# Shaping a minibinder for a SUKH-4 immunity protein

A phenylalanine on a loop, flanked by glycine and glutamate, is the landmark of this site on a bacterial SUKH-4 immunity protein. Nearby target helices offer a hydrophobic surface edged with charges.

Target sequence: MDLVKCLQTDGVTILKERQKEEKNLEKIYENELPLLLDNEHEKIYFVKFADEMPEIRIPFGDFLCFGKIGFEKQYFVIDKEGKIFKYDFYYENESNLVFVNSSLTAFYRSYCRYMAGVFMYKAHQKEEDFPMEAEVERITEFIKSFDPAAVENEQTYWSDQLFILEDGFAHLIHNAVDRMLGMPKHNYQQKKKNK

Starting 92-residue minibinder: AYRLIRKILFALNMFYGMPFSEEEEEKGEELADLLEKFIIMSERGASPESLEEVFEQIKEVTEEFAEIIKNPLVKAFLEVALEELEGVDVLD

In silico complex, binder last:
């Protein structure tokens, strides 16, 4: 994935396009996250991470950008203190900076634990009563143990991601697979119509 | 509709790693932008009329995307999403 091209298409000011050897803070970024993400995250579905971290200028200051979030105009960025944010431009001249994690290491741990929860949910997607609430609680407590700011309130990135994970999405994917295979609709819906 | 739209956006983003043509990628981004717009407008208390306008655009773009997408699973997902969207009220 060409992160510089994505940023250019979205009209983001780029200060340096391809940056591999910069500052002590960037050395931390390179040692852990990209290597592990290359091994696993070529298979992830909603974030594409880059090997290079272009420096960008946005209304909130200067940041290193290291990932694009799905089909959205949203990016993971790192400030000069090493804090992780989601940079989110919404519509013409409107943008937002959402706190993610206090450090890149905390981001890595949070992301990997969250994705383990996503894979667990996917593995149990045919179970109507799978207790996703309990798994979300475990993920929340895990993140809180090393980065309480990341789940401090409902407005942080991880709190929002955990909310939607708990709310569930499996029925959309399950019904899509059934439709693709030409299977009839699930009988459970008829028994639940009167409730 | 708010909770459904959040689920659709989350599930849509799970297909991001698949190979898409440039046309398919652009349509996916168009849909994601509308889904996010609805979510944020809802969170900020936008008027029912404004929400309904975006909601109708979401349904239109979902249908357009389903018509051009080649991957049968993604196509089936978009069809299921459209059926779910047609079955709910904007404010529910």

All structures and binding outcomes here are computed, and none is measured. Each design makes replacements in the template, the best binder so far, and is compared with it.

## Helix 1 and its surroundings

Design 1. Binder K7 forms a salt bridge with target D167 and lies against G168, while binder L34 has no steady target contact. What verdict would you give K7G with L34E?

Result: Unfavourable; predicted binding goes down. No reliable pose emerges. Glycine may loosen the helix, or glutamate may disturb the fold, but their effects cannot be separated.

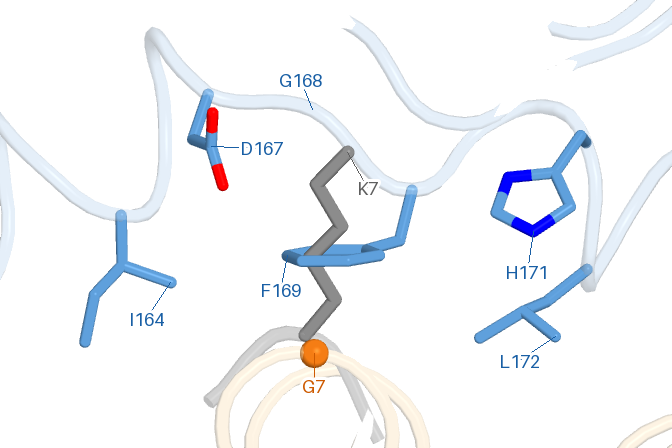
K7G near target D167 and G168, with the old side chain gray, the new residue orange and target residues blue. Throughout, dashed lines are the polar contacts of just the one model drawn; a bond that most other predictions lack is treated as absent in the text.

Design 2. Binder N13 rests on target F46 and G70 and hydrogen-bonds to E72 and the F71 backbone. Does N13I give better affinity?

Result: No, predicted affinity is far poorer. The binder's placement becomes uncertain. Isoleucine's side chain cannot form hydrogen bonds, which probably leaves polar groups on the target loop unsatisfied.

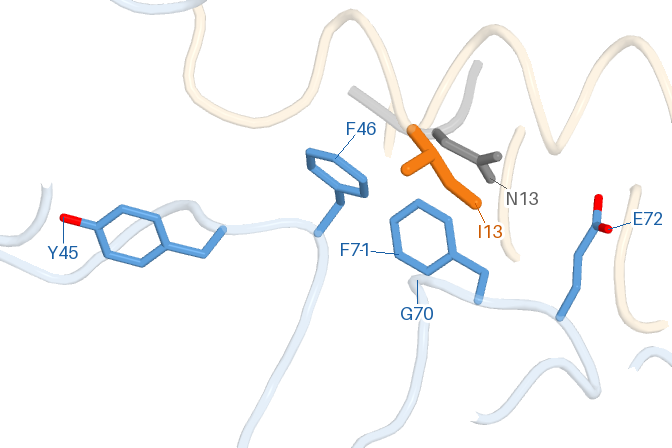
N13I beside target F46, G70, F71 and E72.

Design 3. Binder L12 leans on target F71, beside the hydrogen bonds made by binder N13. Does L12M with N13G bring stronger binding?

Result: No, modelled binding weakens greatly. No convincing complex forms. Losing the asparagine amide is again a plausible cause, though methionine may contribute.

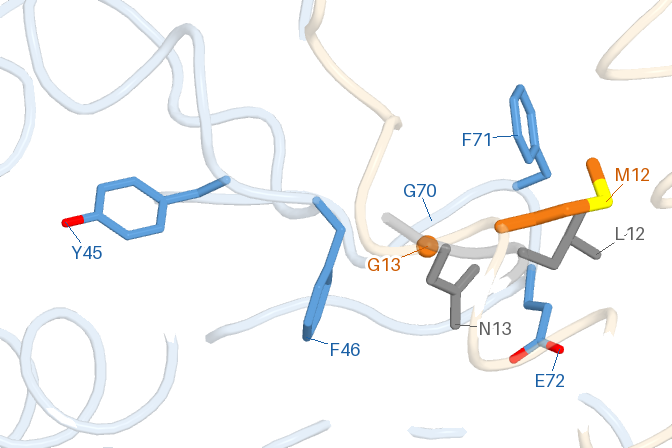
N13G and L12M beside target G70, F71 and E72.

## Along the target's helices

Design 4. Binder F10 sits against target I164 and F169, and binder E79 pairs with target R179. Is F10V with E79A beneficial, detrimental or neutral?

Result: Strongly detrimental in the prediction. The pose is unresolved. Valine may be too short to fill the ring's space, while alanine cannot keep the salt bridge.

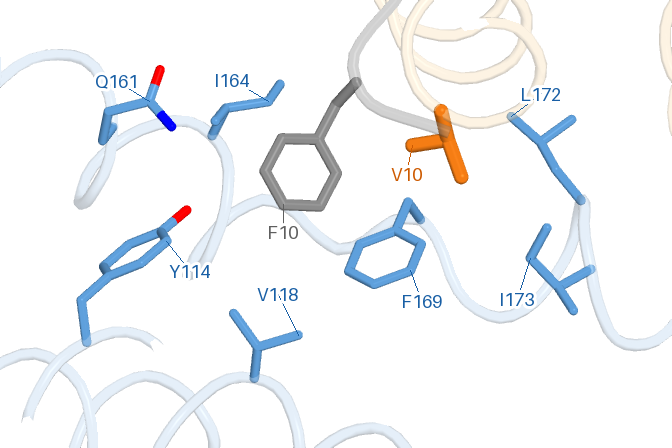
F10V, overlaid on the template's pose, near target I164 and F169.

Design 5. On helix 4, binder L73 nestles against target A176, V177 and M180, and binder E83 pairs with target R179. Does L73Y with E83D outperform the template?

Result: No, it is predicted to underperform. It finds no dependable placement. Tyrosine may crowd the hydrophobic patch, or the shorter aspartate may reach the arginine poorly.

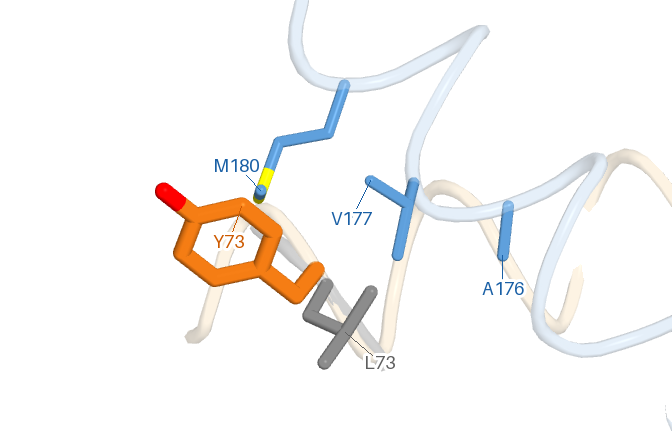
L73Y, overlaid on the template's pose, near target A176, V177 and M180.

Design 6. Binder R6 makes a salt bridge with target D160 and touches I164. Does R6L tighten or loosen the modelled complex?

Result: It loosens it greatly. No clear pose remains. Leucine is hydrophobic enough for I164 but cannot pair with D160, suggesting that the charge matters.

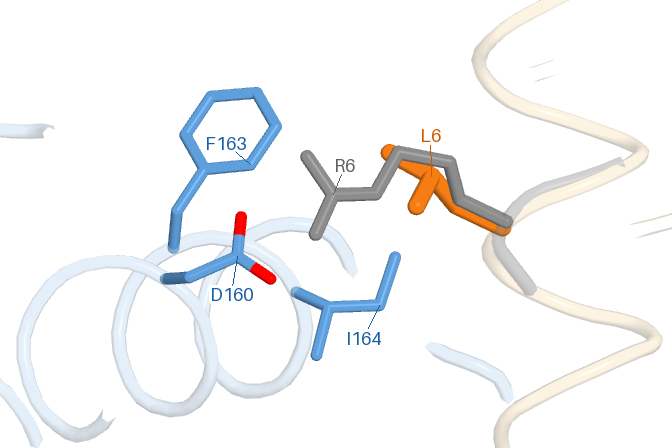
R6L, overlaid on the template's pose, near target D160 and I164.

## Across the loop and the helical patch

Design 7. Binder Y16 contacts target K48, G70 and F71, and binder P72 touches target M180. What is your verdict on Y16S with P72K?

Result: Very favourable; predicted binding rises sharply, and both replacements enter the template. S16 and K72 keep the same partners. Elsewhere, binder K7 trades its D167 salt bridge for packing against target I164 and F169, and binder F10 reaches target Q161. Binder R6 and V80 lose contact with target I164 and L172, respectively. The smaller serine may let helix 1 settle differently, but neither replacement is tested alone.

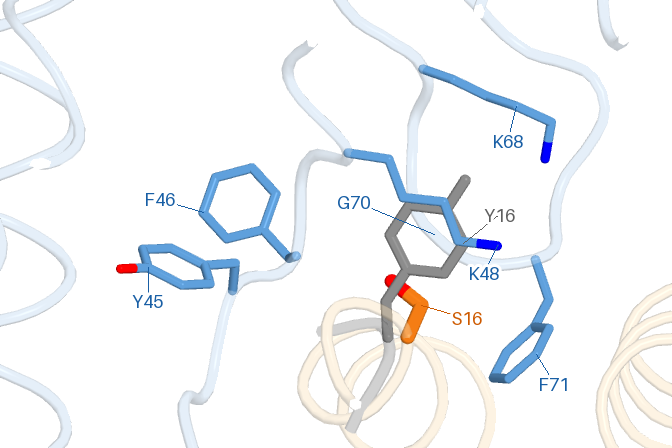
Y16S beside target K48, G70 and F71.

Design 8. Binder R6 still pairs with target D160, and binder N13 still hydrogen-bonds to target F71 and E72. Does R6W with N13S improve affinity?

Result: No, expected affinity is much poorer. The model cannot place the binder reliably. Tryptophan lacks the charge, and serine is probably too short to reproduce the amide's bonds.

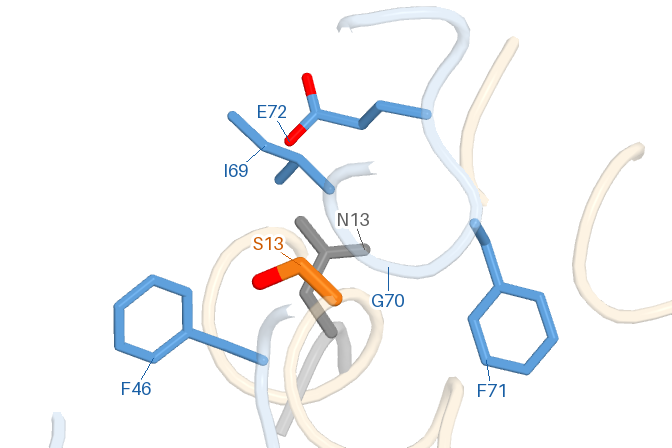
N13S, overlaid on the template's pose, near target F71 and E72.

Design 9. Binder L73 still meets target A176, V177 and M180. Does L73F strengthen binding?

Result: No, computed binding weakens sharply. F73 keeps those partners and adds target I173, so the contacts do not explain the loss. A rigid ring may fit this surface less comfortably than leucine.

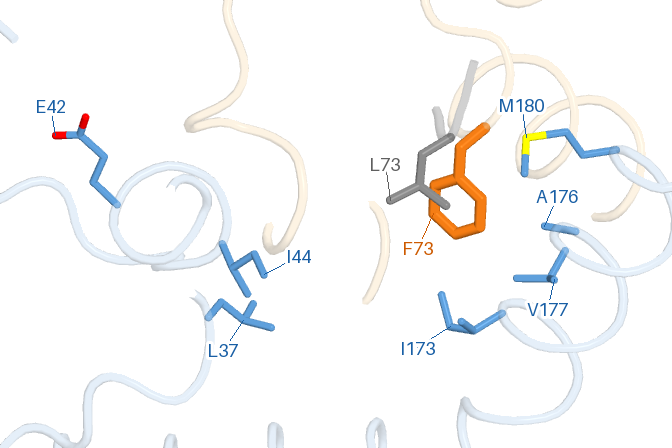
L73F among target I173, A176, V177 and M180.

Design 10. Binder G28, on helix 2, only grazes target F71, while binder L73 occupies its hydrophobic patch. Which label suits G28F with L73Y: beneficial, detrimental or neutral?

Result: Severely detrimental to predicted binding. No settled arrangement appears. This fits a patch that disfavours rings at position 73, although F28 could also crowd the target loop.

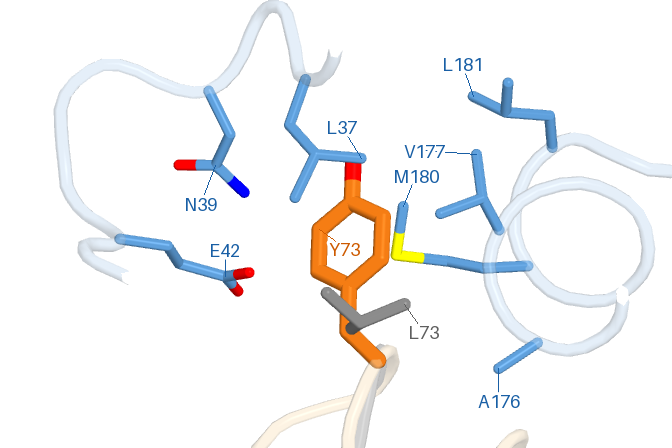
L73Y, overlaid on the template's pose, beside target A176, V177 and M180.

## Helices 1 and 2 against the target's aromatic residues

Design 11. Binder G28 skims target F71, and binder I40 rests on target Y90. Does G28N with I40V outperform the template?

Result: No, it is predicted to underperform by a wide margin. Its pose is uncertain. Asparagine may be too large or polar beside F71, and valine may cover Y90 less well.

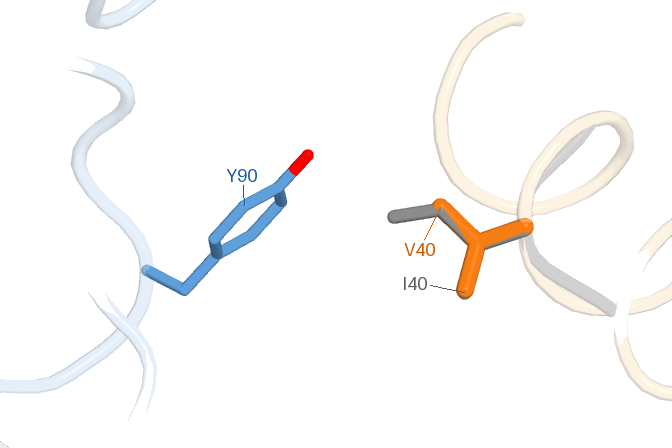
I40V, overlaid on the template's pose, beside target Y90.

Design 12. Binder F10 now touches target Q161, I164 and F169. Does F10H tighten or loosen the modelled complex?

Result: It tightens the complex and joins the template. H10 stays against I164 and F169 but no longer packs against Q161. The contacts offer no clear explanation, though a smaller, polar ring may suit this partly polar site.

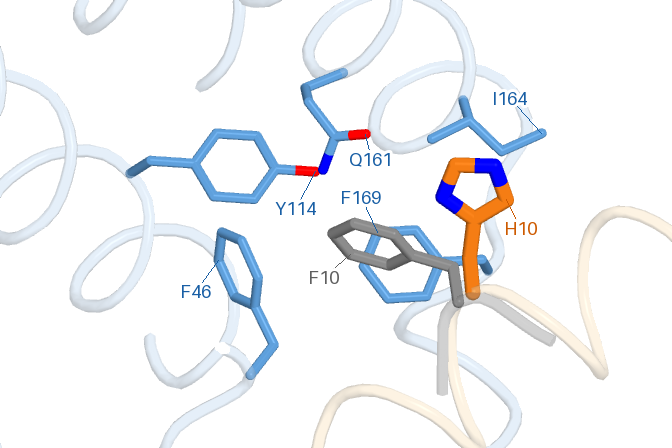
F10H among target Q161, I164 and F169.

Design 13. Binder G28 scarcely reaches target F71, and binder E36 lies near the like-charged target E72. What verdict fits G28A with E36N?

Result: Favourable; predicted binding goes up, and both are carried forward. A28 presses against F71, while N36 hydrogen-bonds to E72 and contacts target Y90. Relief of charge repulsion probably helps, as may alanine's methyl group and preference for helices.

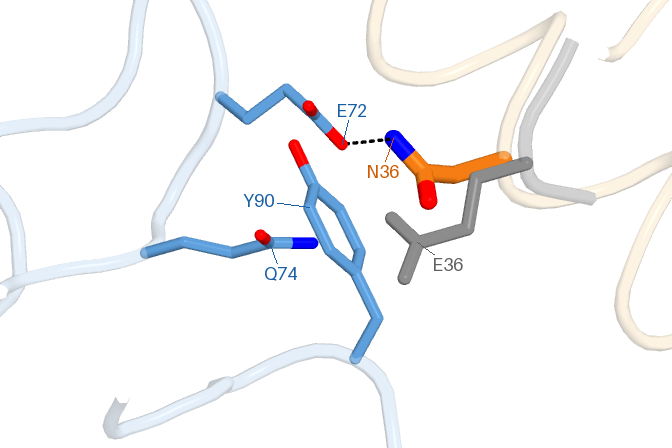
E36N beside target E72, Q74 and Y90.

Design 14. Binder A28 meets target F71, and binder N36 engages target E72 and Y90. Does A28G with N36R give better affinity?

Result: No, predicted affinity is about equal, and the template stays. G28 nearly loses F71, while R36 keeps Y90 and forms a salt bridge with target D88. A loss and a gain may cancel, or removing the acid at position 36 may be what matters most.

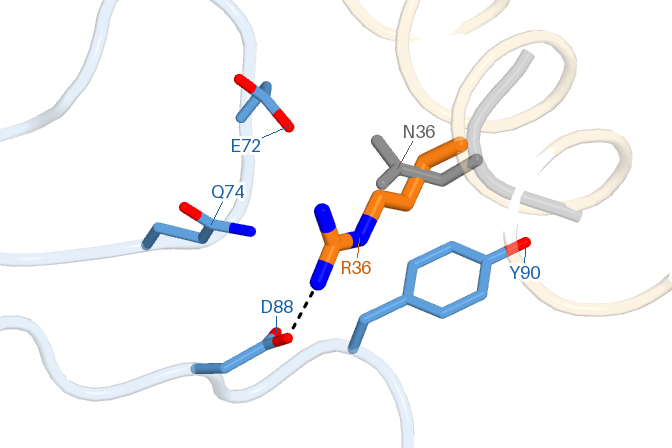
N36R near target E72, D88 and Y90.

## Around target I173

Design 15. Binder F15 lies against target I173. Does F15L bring stronger binding?

Result: No; modelled binding roughly matches the template, which is kept. L15 makes no consistent target contact, so the ring's contact probably contributes little.

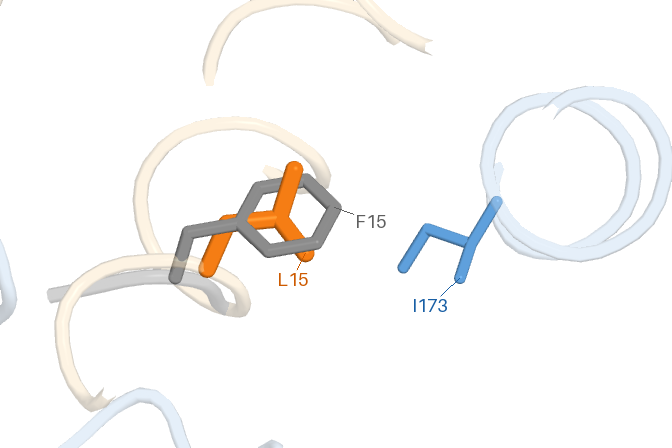
F15L near target I173.

Design 16. Binder A11 tucks against target L172 and I173, and binder L73 against target A176, V177 and M180. Is A11D with L73F beneficial, detrimental or neutral?

Result: Highly detrimental in the prediction. D11 touches target F169 and I173, F73 keeps leucine's partners, and binder M14 loses target I173. A charge among hydrophobic residues is probably costly, but L73F does badly alone and could explain the drop.

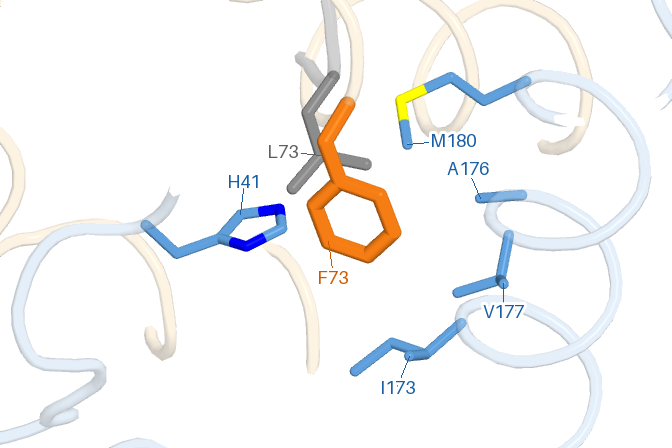
L73F beside target A176, V177 and M180.

## What this target wants

The best predicted binder is design 13, which carries F10H, Y16S, G28A, E36N and P72K. Its interface is modelled with confidence, and it is expected to bind far better than the starting design.

Final sequence: AYRLIRKILHALNMFSGMPFSEEEEEKAEELADLLNKFIIMSERGASPESLEEVFEQIKEVTEEFAEIIKNKLVKAFLEVALEELEGVDVLD

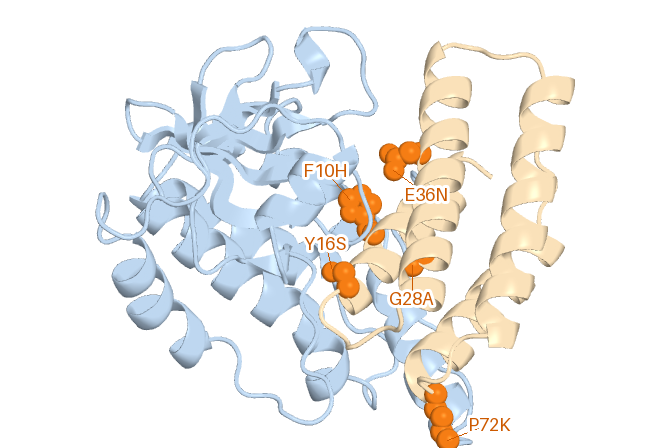
The final complex, with the target pale blue, the binder pale orange and side chains that differ from the start as orange spheres.

At the target's F71 loop, the predictions favour asparagine at binder position 13, hydrogen-bonded to E72 and the F71 backbone. Nearby, they favour small residues at binder positions 16 and 28 and asparagine or arginine at 36, although these preferences come from paired replacements.

Along the target's helices, they favour arginine at binder position 6 opposite D160, histidine at 10 against I164 and F169, and leucine at 73 against A176, V177 and M180. Position 15 accepts either phenylalanine or leucine. Binder M14's hydrophobic contacts and the salt bridges from binder E79 and E83 to target R179 also feature in the final model, but are not tested individually.

The predictions argue against losing the amide at 13 or the charge at 6, and against an aromatic ring at 73, even one that adds a contact. More tentatively, they disfavour bulk at 28 and acids at 11 or 36.